# A nanobody interface on a nicotinamidase-related amidase

The starting design was a nanobody that lay across an exposed strand, a helix and the neighboring loops of its target, a nicotinamidase-related amidase from the Terrabacteria group (possibly a single domain of it). All structures and binding effects described here were predicted by calculation, not measured.

Target sequence: MNIALLIIDVQEAFIGQRRGEQGYSNTFEYINETAALFRKAHKPVIIVRDIEGGDDENFQNVKELNVEDSDIEVLKEFSNSFWRTNLEEILKERNVDFVVLCGNAAEHCVLATYNGADERGYGVAMLQNGIFALHPNGLLDIFNNRSVISYQVISYMLNNL

Starting nanobody: EVQLVESGGGLVQPGGSLRLSCAASGFTVEYFILAWFRQAPGKEREGVSGILSLVDKTYYADSVKGRFTISSDNAKNTVYLQMNSLRPEDTAVYYCARILSFRGIKRNVVDADYWGKGTLVTVSS

The two are predicted to dock like this:
């Protein structure tokens, strides 16, 4: 199974003002530690940025995201990270058949990308504790209706394969 | 197999122009970030410009902004670097690369998927 991590829209303009919120740092701990697992296992880490509103400093990734030189950048202008982007070409070239999603936001771009992956035949799951929701109960509906994977399961799979 | 083949280098006088070409095979240039790097003798390789034509995104290093223009002809699967108002300090071997992120150009990071062999540009009176 060739797995990749997609980190979606963790950009200053979208989530930077949430730094004071309870859980902000914890969510990035899960994102960053999961990305580290993928890199150590030589699995692709793909960082998606939405540039519909521009690509100035406000649309860069927040400083809390650990970015490495080996990470792949995908730029999008719509909610679905597959739509009018090079994401599928990147995944095909690397023979990826399963994607783990994290980032922002559960109800919008993460969900749209989940459905995009599923409809294209990828295995797909959302990273537990690695996703920001726009609304207080936004994760509950997603969690009940979409596949979720934990850091612990990923760690076991990548360290014992 | 992926190949990147640069051409168009040569000797030119200061103030002159050259157009470099990077012909790609084994992948479709439209969908990937193509970049130019250059390395002068005794210096580290530095990023010059990059393009992702799929979303019309380009990047230019400050030292070449306004003088160099990167473009793509997707029908020919080729990326170009139009270099105008050339200066002696532009003398270098110019390399085409397929890179993972525009960060690679900004930070002069050489973690590229694929490199061409380079084409020499000499700006001298």
């Amino acid at each position: 199974m060739n797995i990749a991590l997609l980190i979606i829209d963790v950009q200053e303009a979208f989530i930077g003002q949430r730094r004071g919120e309870q859980g902000y740092s914890n969510t990035f701990e899960y994102i960053n530690e999961t990305a580290a697992l993928f890199r150590k296992a030589h699995k692709p880490v793909i960082i998606v940025r939405d540039i519909e509103g521009g690509d100035d400093e406000n649309f860069q990734n927040v400083k809390e995201l650990n970015v490495e030189d080996s990470d792949i950048e995908v730029l999008k202008e719509f909610s679905n990270s597959f739509w009018r982007t090079n994401l599928e070409e990147i995944l095909k070239e690397r023979n990826v058949d399963f994607v783990v999603l994290c980032g922002n936001a559960a109800e919008h771009c993460v969900l749209a990308t989940y459905n995009g992956a599923d409809e294209r035949g990828y295995g797909v799951a959302m990273l537990q504790n690695g996703i920001f929701a726009l609304h207080p109960n936004g994760l509950l509906d997603i969690f009940n209706n979409r596949s979720v994977i934990s850091y612990q399961v990923i760690s076991y799979m990548l360290n014992n394969l | 197999e992926v190949q990147l083949v640069e051409s168009g280098g040569g000797l030119v006088q200061p103030g002159g122009s050259l157009r470099l070409s990077c012909a790609a095979s084994g992948f479709t240039v439209e969908y990937f970030i193509l970049a130019w790097f250059r390395q002068a003798p005794g210096k580290e390789r530095e990023g010059v410009s990059g393009i992702l034509s799929l979303v019309d995104k380009t990047y230019y290093a400050d030292s070449v902004k306004g003088r160099f223009t990167i473009s793509s002809d997707n029908a020919k699967n080729t990326v170009y670097l139009q270099m105008n108002s050339l200066r002696p300090e532009d003398t270098a071997v110019y390399y085409c690369a397929r890179i993972l992120s525009f960060r690679g150009i900004k930070r002069n990071v050489v973690d590229a998927d694929y490199w061409g062999k380079g084409t020499l540009v000499t700006v001298s009176s």

Numbering runs sequentially along each chain, without an antibody scheme. In CDR3, Leu100, Ser101 and Phe102 ran alongside the target's strand at Glu73, Arg103 and Arg107 reached its acidic loop around Asp69, and Arg98 and Asp113 formed salt bridges with its helical Glu93 and Arg94, respectively. CDR2 covered target Leu75, Thr85 and Asn86, while CDR1 met the helix. Each design was compared with the parent sequence, meaning the best one so far.

## The strand edge and its flanks

Leu52Met + Leu100Glu was strongly disfavored by the calculation, and no reliable binding mode emerged. Leu52 had only grazed the target, whereas Leu100 had rested against target Ser70 and Ile72 and hydrogen-bonded to Glu73, backbone to backbone. A carboxylate may be poorly suited to this partly nonpolar site among acidic residues.

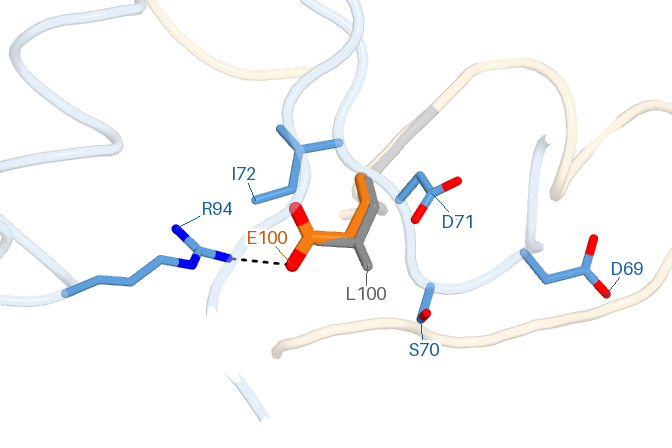
Leu100Glu near target Ser70, Asp71 and Ile72, with the old side chain gray, the new one orange and target residues blue. The close-ups each come from a single predicted structure, whose polar contacts are dashed; some don't hold up in repeat predictions, and the text doesn't count them.

The calculation also weighed heavily against Val55Trp + Arg98Asn + Phe102Pro, which could not be placed with confidence. Val55 and Phe102 had both touched target Leu75. Asparagine cannot reproduce Arg98's salt bridge to target Glu93, and proline lacks a backbone NH, possibly disrupting Phe102's bond to target Glu73.

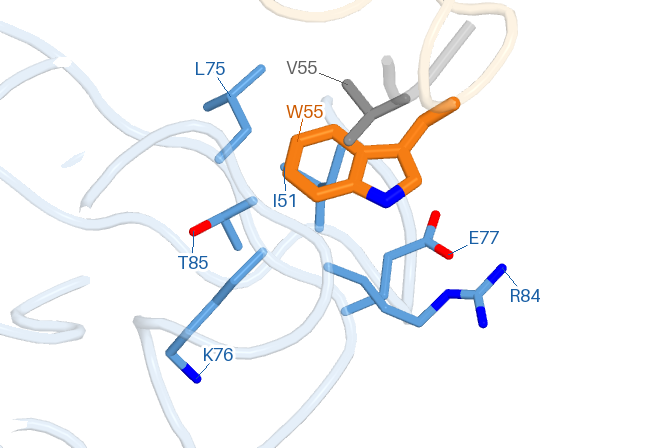
Val55Trp beside target Ile51, Leu75 and Arg84.

Phe32Tyr + Phe102Trp + Asp111Ala was disfavored. Tyr32 exchanged contact with target Glu93 for a hydrogen bond to the Glu89 backbone, Trp102 preserved its predecessor's interactions, and Ala111 scarcely reached target Asp69. The binder's Val55, Ser101 and Arg103 each lost contact, suggesting that larger rings unsettled the fit.

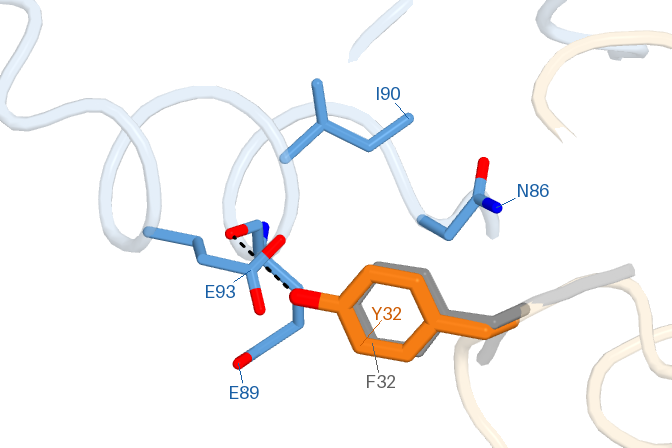
Phe32Tyr among target Asn86, Glu89, Ile90 and Glu93.

Arg98Tyr + Leu100Trp was strongly disfavored and yielded no trustworthy complex. It removed the charge paired with target Glu93 and may have overfilled the space beside target Ile72.

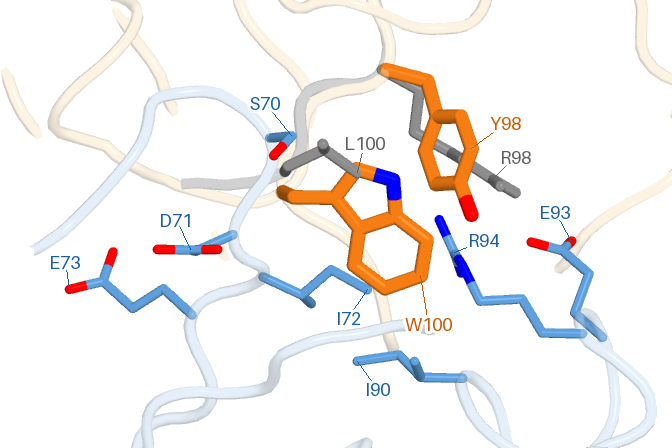
Leu100Trp and Arg98Tyr, laid onto the earlier design's pose, near target Ile72, Glu73, Glu93 and Arg94.

## Around Leu75 and the acidic loop

The calculation favored Ser53Asp + Lys106Gln, which became the parent sequence. Neither position contacted the target steadily before or after, although the binder's Val55 gained contact with target Ile51. Any effect was presumably indirect, perhaps through loop conformation.

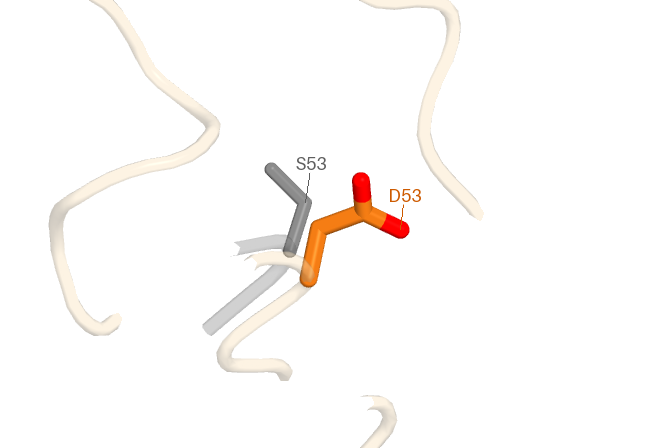
Ser53Asp, with no target residue close enough to draw.

Phe32Ser + Val55Ala was strongly disfavored, leaving the binding mode uncertain. Phe32 had leaned against target Glu89 and Glu93, and Val55 against target Ile51 and Leu75. Shortening both side chains probably left too little nonpolar surface to bury.

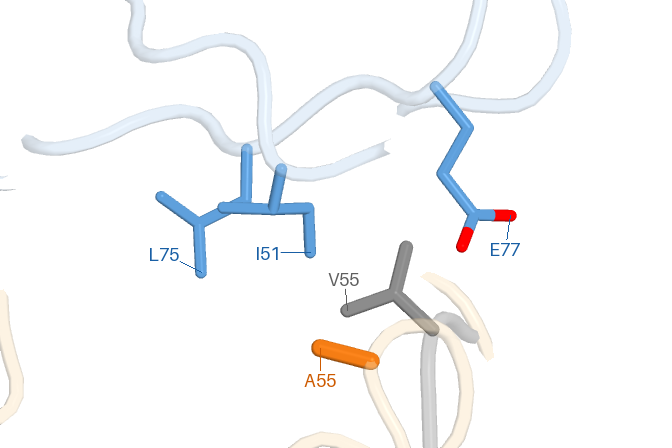
Val55Ala near target Ile51, Leu75 and Glu77.

Ile33Asp + Arg103Gly was disfavored by the calculation. Position 33 stayed at the fringe of target Glu73, now with a like charge. Arg103 had touched target Val67 and hydrogen-bonded to the backbones of Glu68 and Asp71; glycine offered only a backbone bond to Glu73. The binder's Phe102 also left target Leu75, suggesting that the arginine helped anchor CDR3.

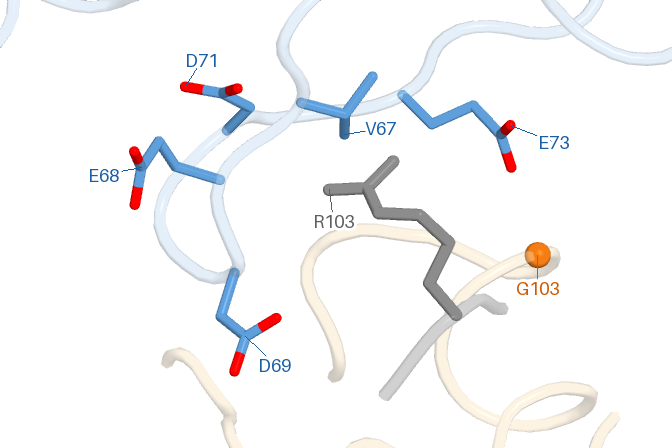
Arg103Gly beside target Val67, Glu68, Asp71 and Glu73.

For Leu52Phe + Arg103Asp, the verdict was likewise unfavorable. Phe52 retained the contact with target Leu75 that leucine made in this parent, but Asp103, short and negatively charged beside an acidic loop, found no stable partner. Ser101 lost its hydrogen bond to target Glu73 and Phe102 again left Leu75, consistent with a missing anchor.

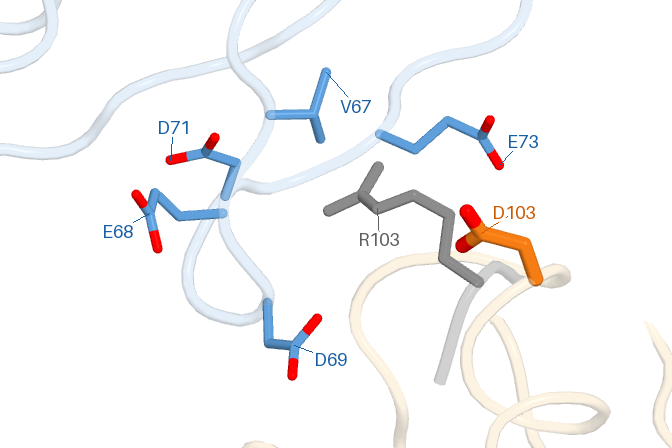
Arg103Asp facing target Val67, Glu68, Asp69 and Asp71.

Leu54Trp + Phe102Tyr was heavily disfavored, with no dependable placement. Leu54 had lain against target Arg84 and Thr85, and Phe102 against target Leu75. Either the bulky indole or the added hydroxyl might have been hard to accommodate.

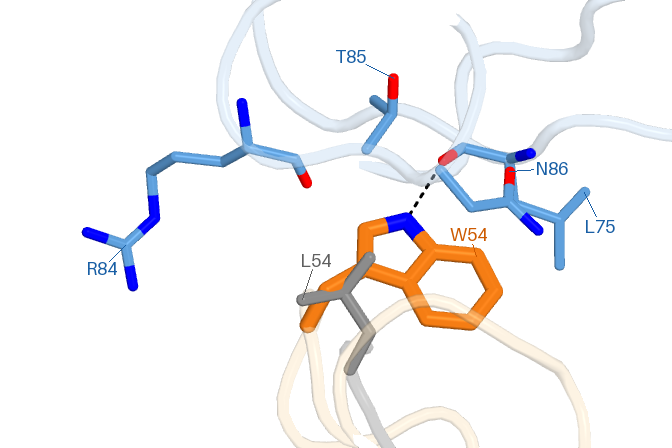
Leu54Trp near target Leu75, Arg84, Thr85 and Asn86.

## The helix face and adjoining contacts

The calculation strongly disfavored Tyr31His + Leu54Ile + Ser101Tyr. His31 kept the backbone bond to target Asn86 and hydrogen-bonded to Glu89, while Ile54 retained target Arg84 but not Thr85. Tyr101 gave up serine's hydrogen bond to target Glu73, bonded to Asn61 and spread across Ile47, Val67 and Asp71 through Glu73. CDR1 gained further helix contacts, but Phe32 left target Glu93, Val55 left target Leu75, and Lys57 lost its salt bridge to target Asp55. The new interactions apparently came at the cost of a shifted fit.

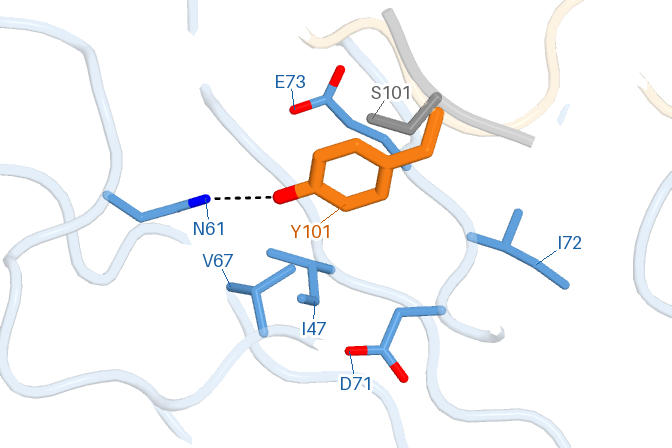
Ser101Tyr among target Ile47, Asn61, Val67, Ile72 and Glu73.

Tyr31Leu + Asp111Arg was favored and was carried forward as the parent sequence. Leu31 preserved the backbone bond to target Asn86 and the contact with Glu89, so the aromatic ring seemed dispensable. Asp111 had only skimmed target Asp69 and Ser70, whereas Arg111 settled against Ser70. Positive charge plausibly suited this acidic loop, although no new salt bridge appeared and neither mutation was tested alone.

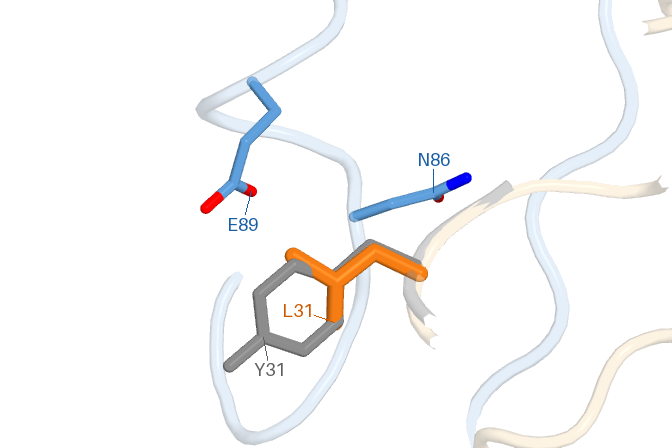
Tyr31Leu beside target Asn86 and Glu89.

Leu52Ile + Arg98His + Val109Thr was strongly disfavored and gave no credible pose. Leu52 had been marginal to target Leu75, and Val109 had touched target Asp69. Histidine, shorter than arginine and mostly neutral, probably could not sustain the salt bridge to target Glu93.

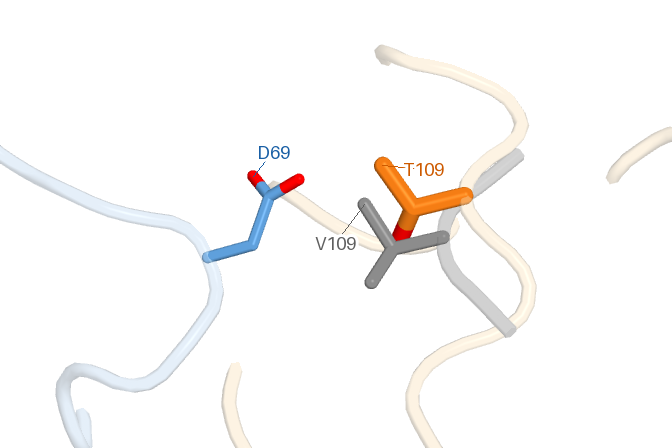
Val109Thr next to target Asp69.

The calculation came out firmly against Lys57His + Leu100Pro + Phe102His, again without a convincing complex. Lys57 had paired with target Asp55 and, like Phe102, touched target Leu75; histidines offer less charge and less nonpolar surface, respectively. Proline at 100 may also have broken the backbone pairing with target Glu73.

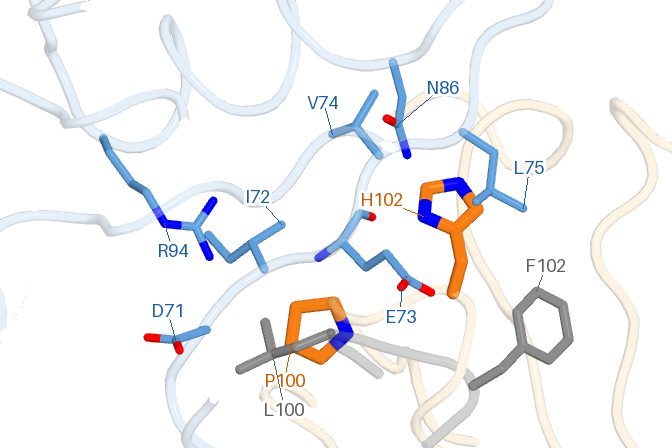
Leu100Pro and Phe102His along target Ile72, Glu73 and Leu75.

## The interface periphery

Phe32Met + Val55Ile + Arg107Val was disfavored. Met32 touched target Glu89 instead of Glu93, Ile55 kept target Leu75 but lost Ile51, and Val107 forfeited the salt bridge to target Asp69. Arg111 moved against Asp69, while Arg103 released target Val67. A weaker hold on the acidic loop was one possible cause.

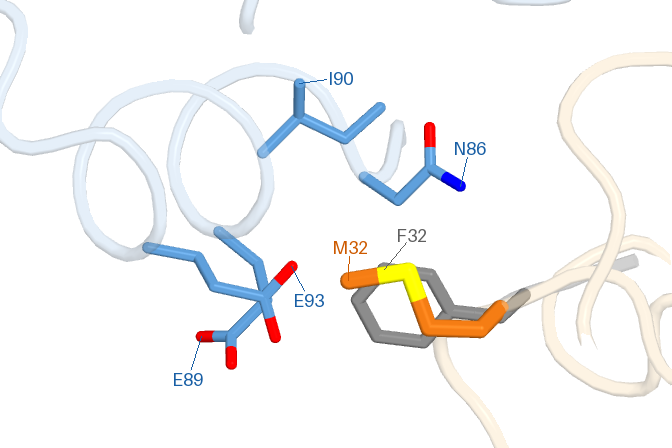
Phe32Met near target Glu89, Ile90 and Glu93.

Glu30Arg + Ile105Val + Val109Ile was favored by the calculation and replaced the parent sequence. Positions 30 and 105 had no lasting target contact in either form, and Ile109 met target Asp69 as valine had. Added positive charge or slightly fuller packing may have helped, but the contacts did not explain the gain.

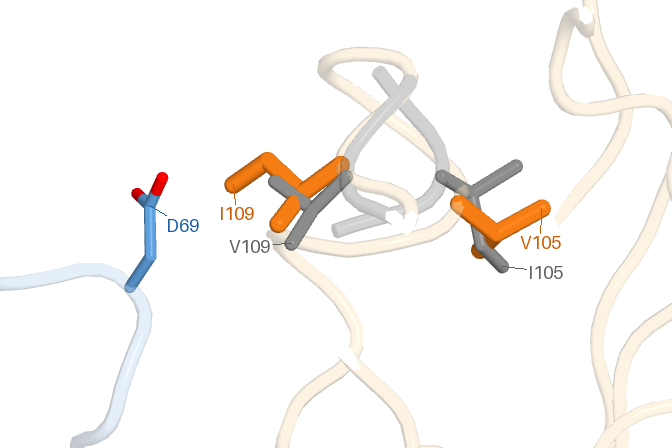
Val109Ile and Ile105Val, with target Asp69.

The calculation was essentially indifferent to Thr28Ser + Gly104Ala, so the parent sequence was retained. Both positions remained without steady target contacts. Elsewhere, Phe32 gained contact with target Glu89, while the binder's Asp113 approached the like-charged target Glu93.

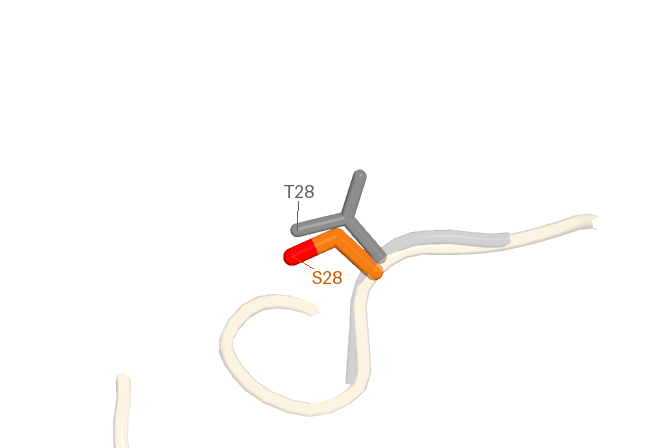
Thr28Ser, with no target residue near enough to show.

## What the target asks of a binder

The best design carried Glu30Arg + Tyr31Leu + Ser53Asp + Ile105Val + Lys106Gln + Val109Ile + Asp111Arg. It was strongly favored over the start, and its interface was predicted with confidence.

Final nanobody: EVQLVESGGGLVQPGGSLRLSCAASGFTVRLFILAWFRQAPGKEREGVSGILDLVDKTYYADSVKGRFTISSDNAKNTVYLQMNSLRPEDTAVYYCARILSFRGVQRNIVRADYWGKGTLVTVSS

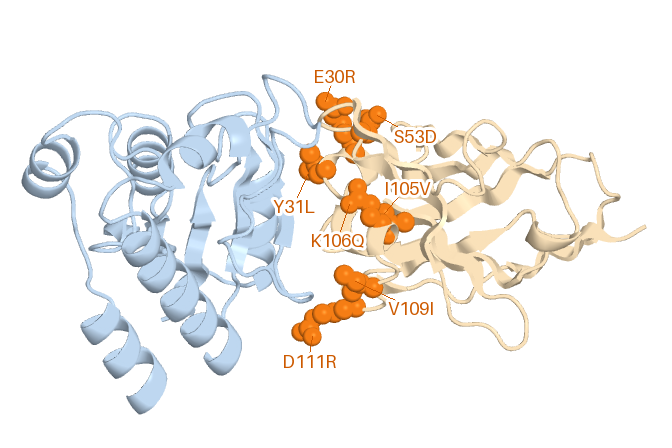
The final complex, with the target pale blue, the binder pale orange and side chains that differ from the start as orange spheres.

Because mutations were always combined, preferences at individual positions remain inferences. The predictions favor keeping Leu100, a small hydrogen-bonding Ser101 and Phe102 along the target's Glu73 strand. Around target Leu75, they favor the moderate nonpolar side chains Leu54 and Val55, with Lys57 reaching target Asp55. The target's helix appears to suit Leu31 and Phe32, with Arg98 opposite its Glu93 and Asp113 opposite its Arg94. Its acidic loop appears to suit arginines at binder positions 103, 107 and 111, notably Arg103, which paired with Asp69 in the final model.

The predictions argue against acidic residues at 100 or 103, prolines in the strand-pairing segment, bulkier rings in the central contacts and loss of the charge at 98. The favored designs all left that core intact and changed its surroundings.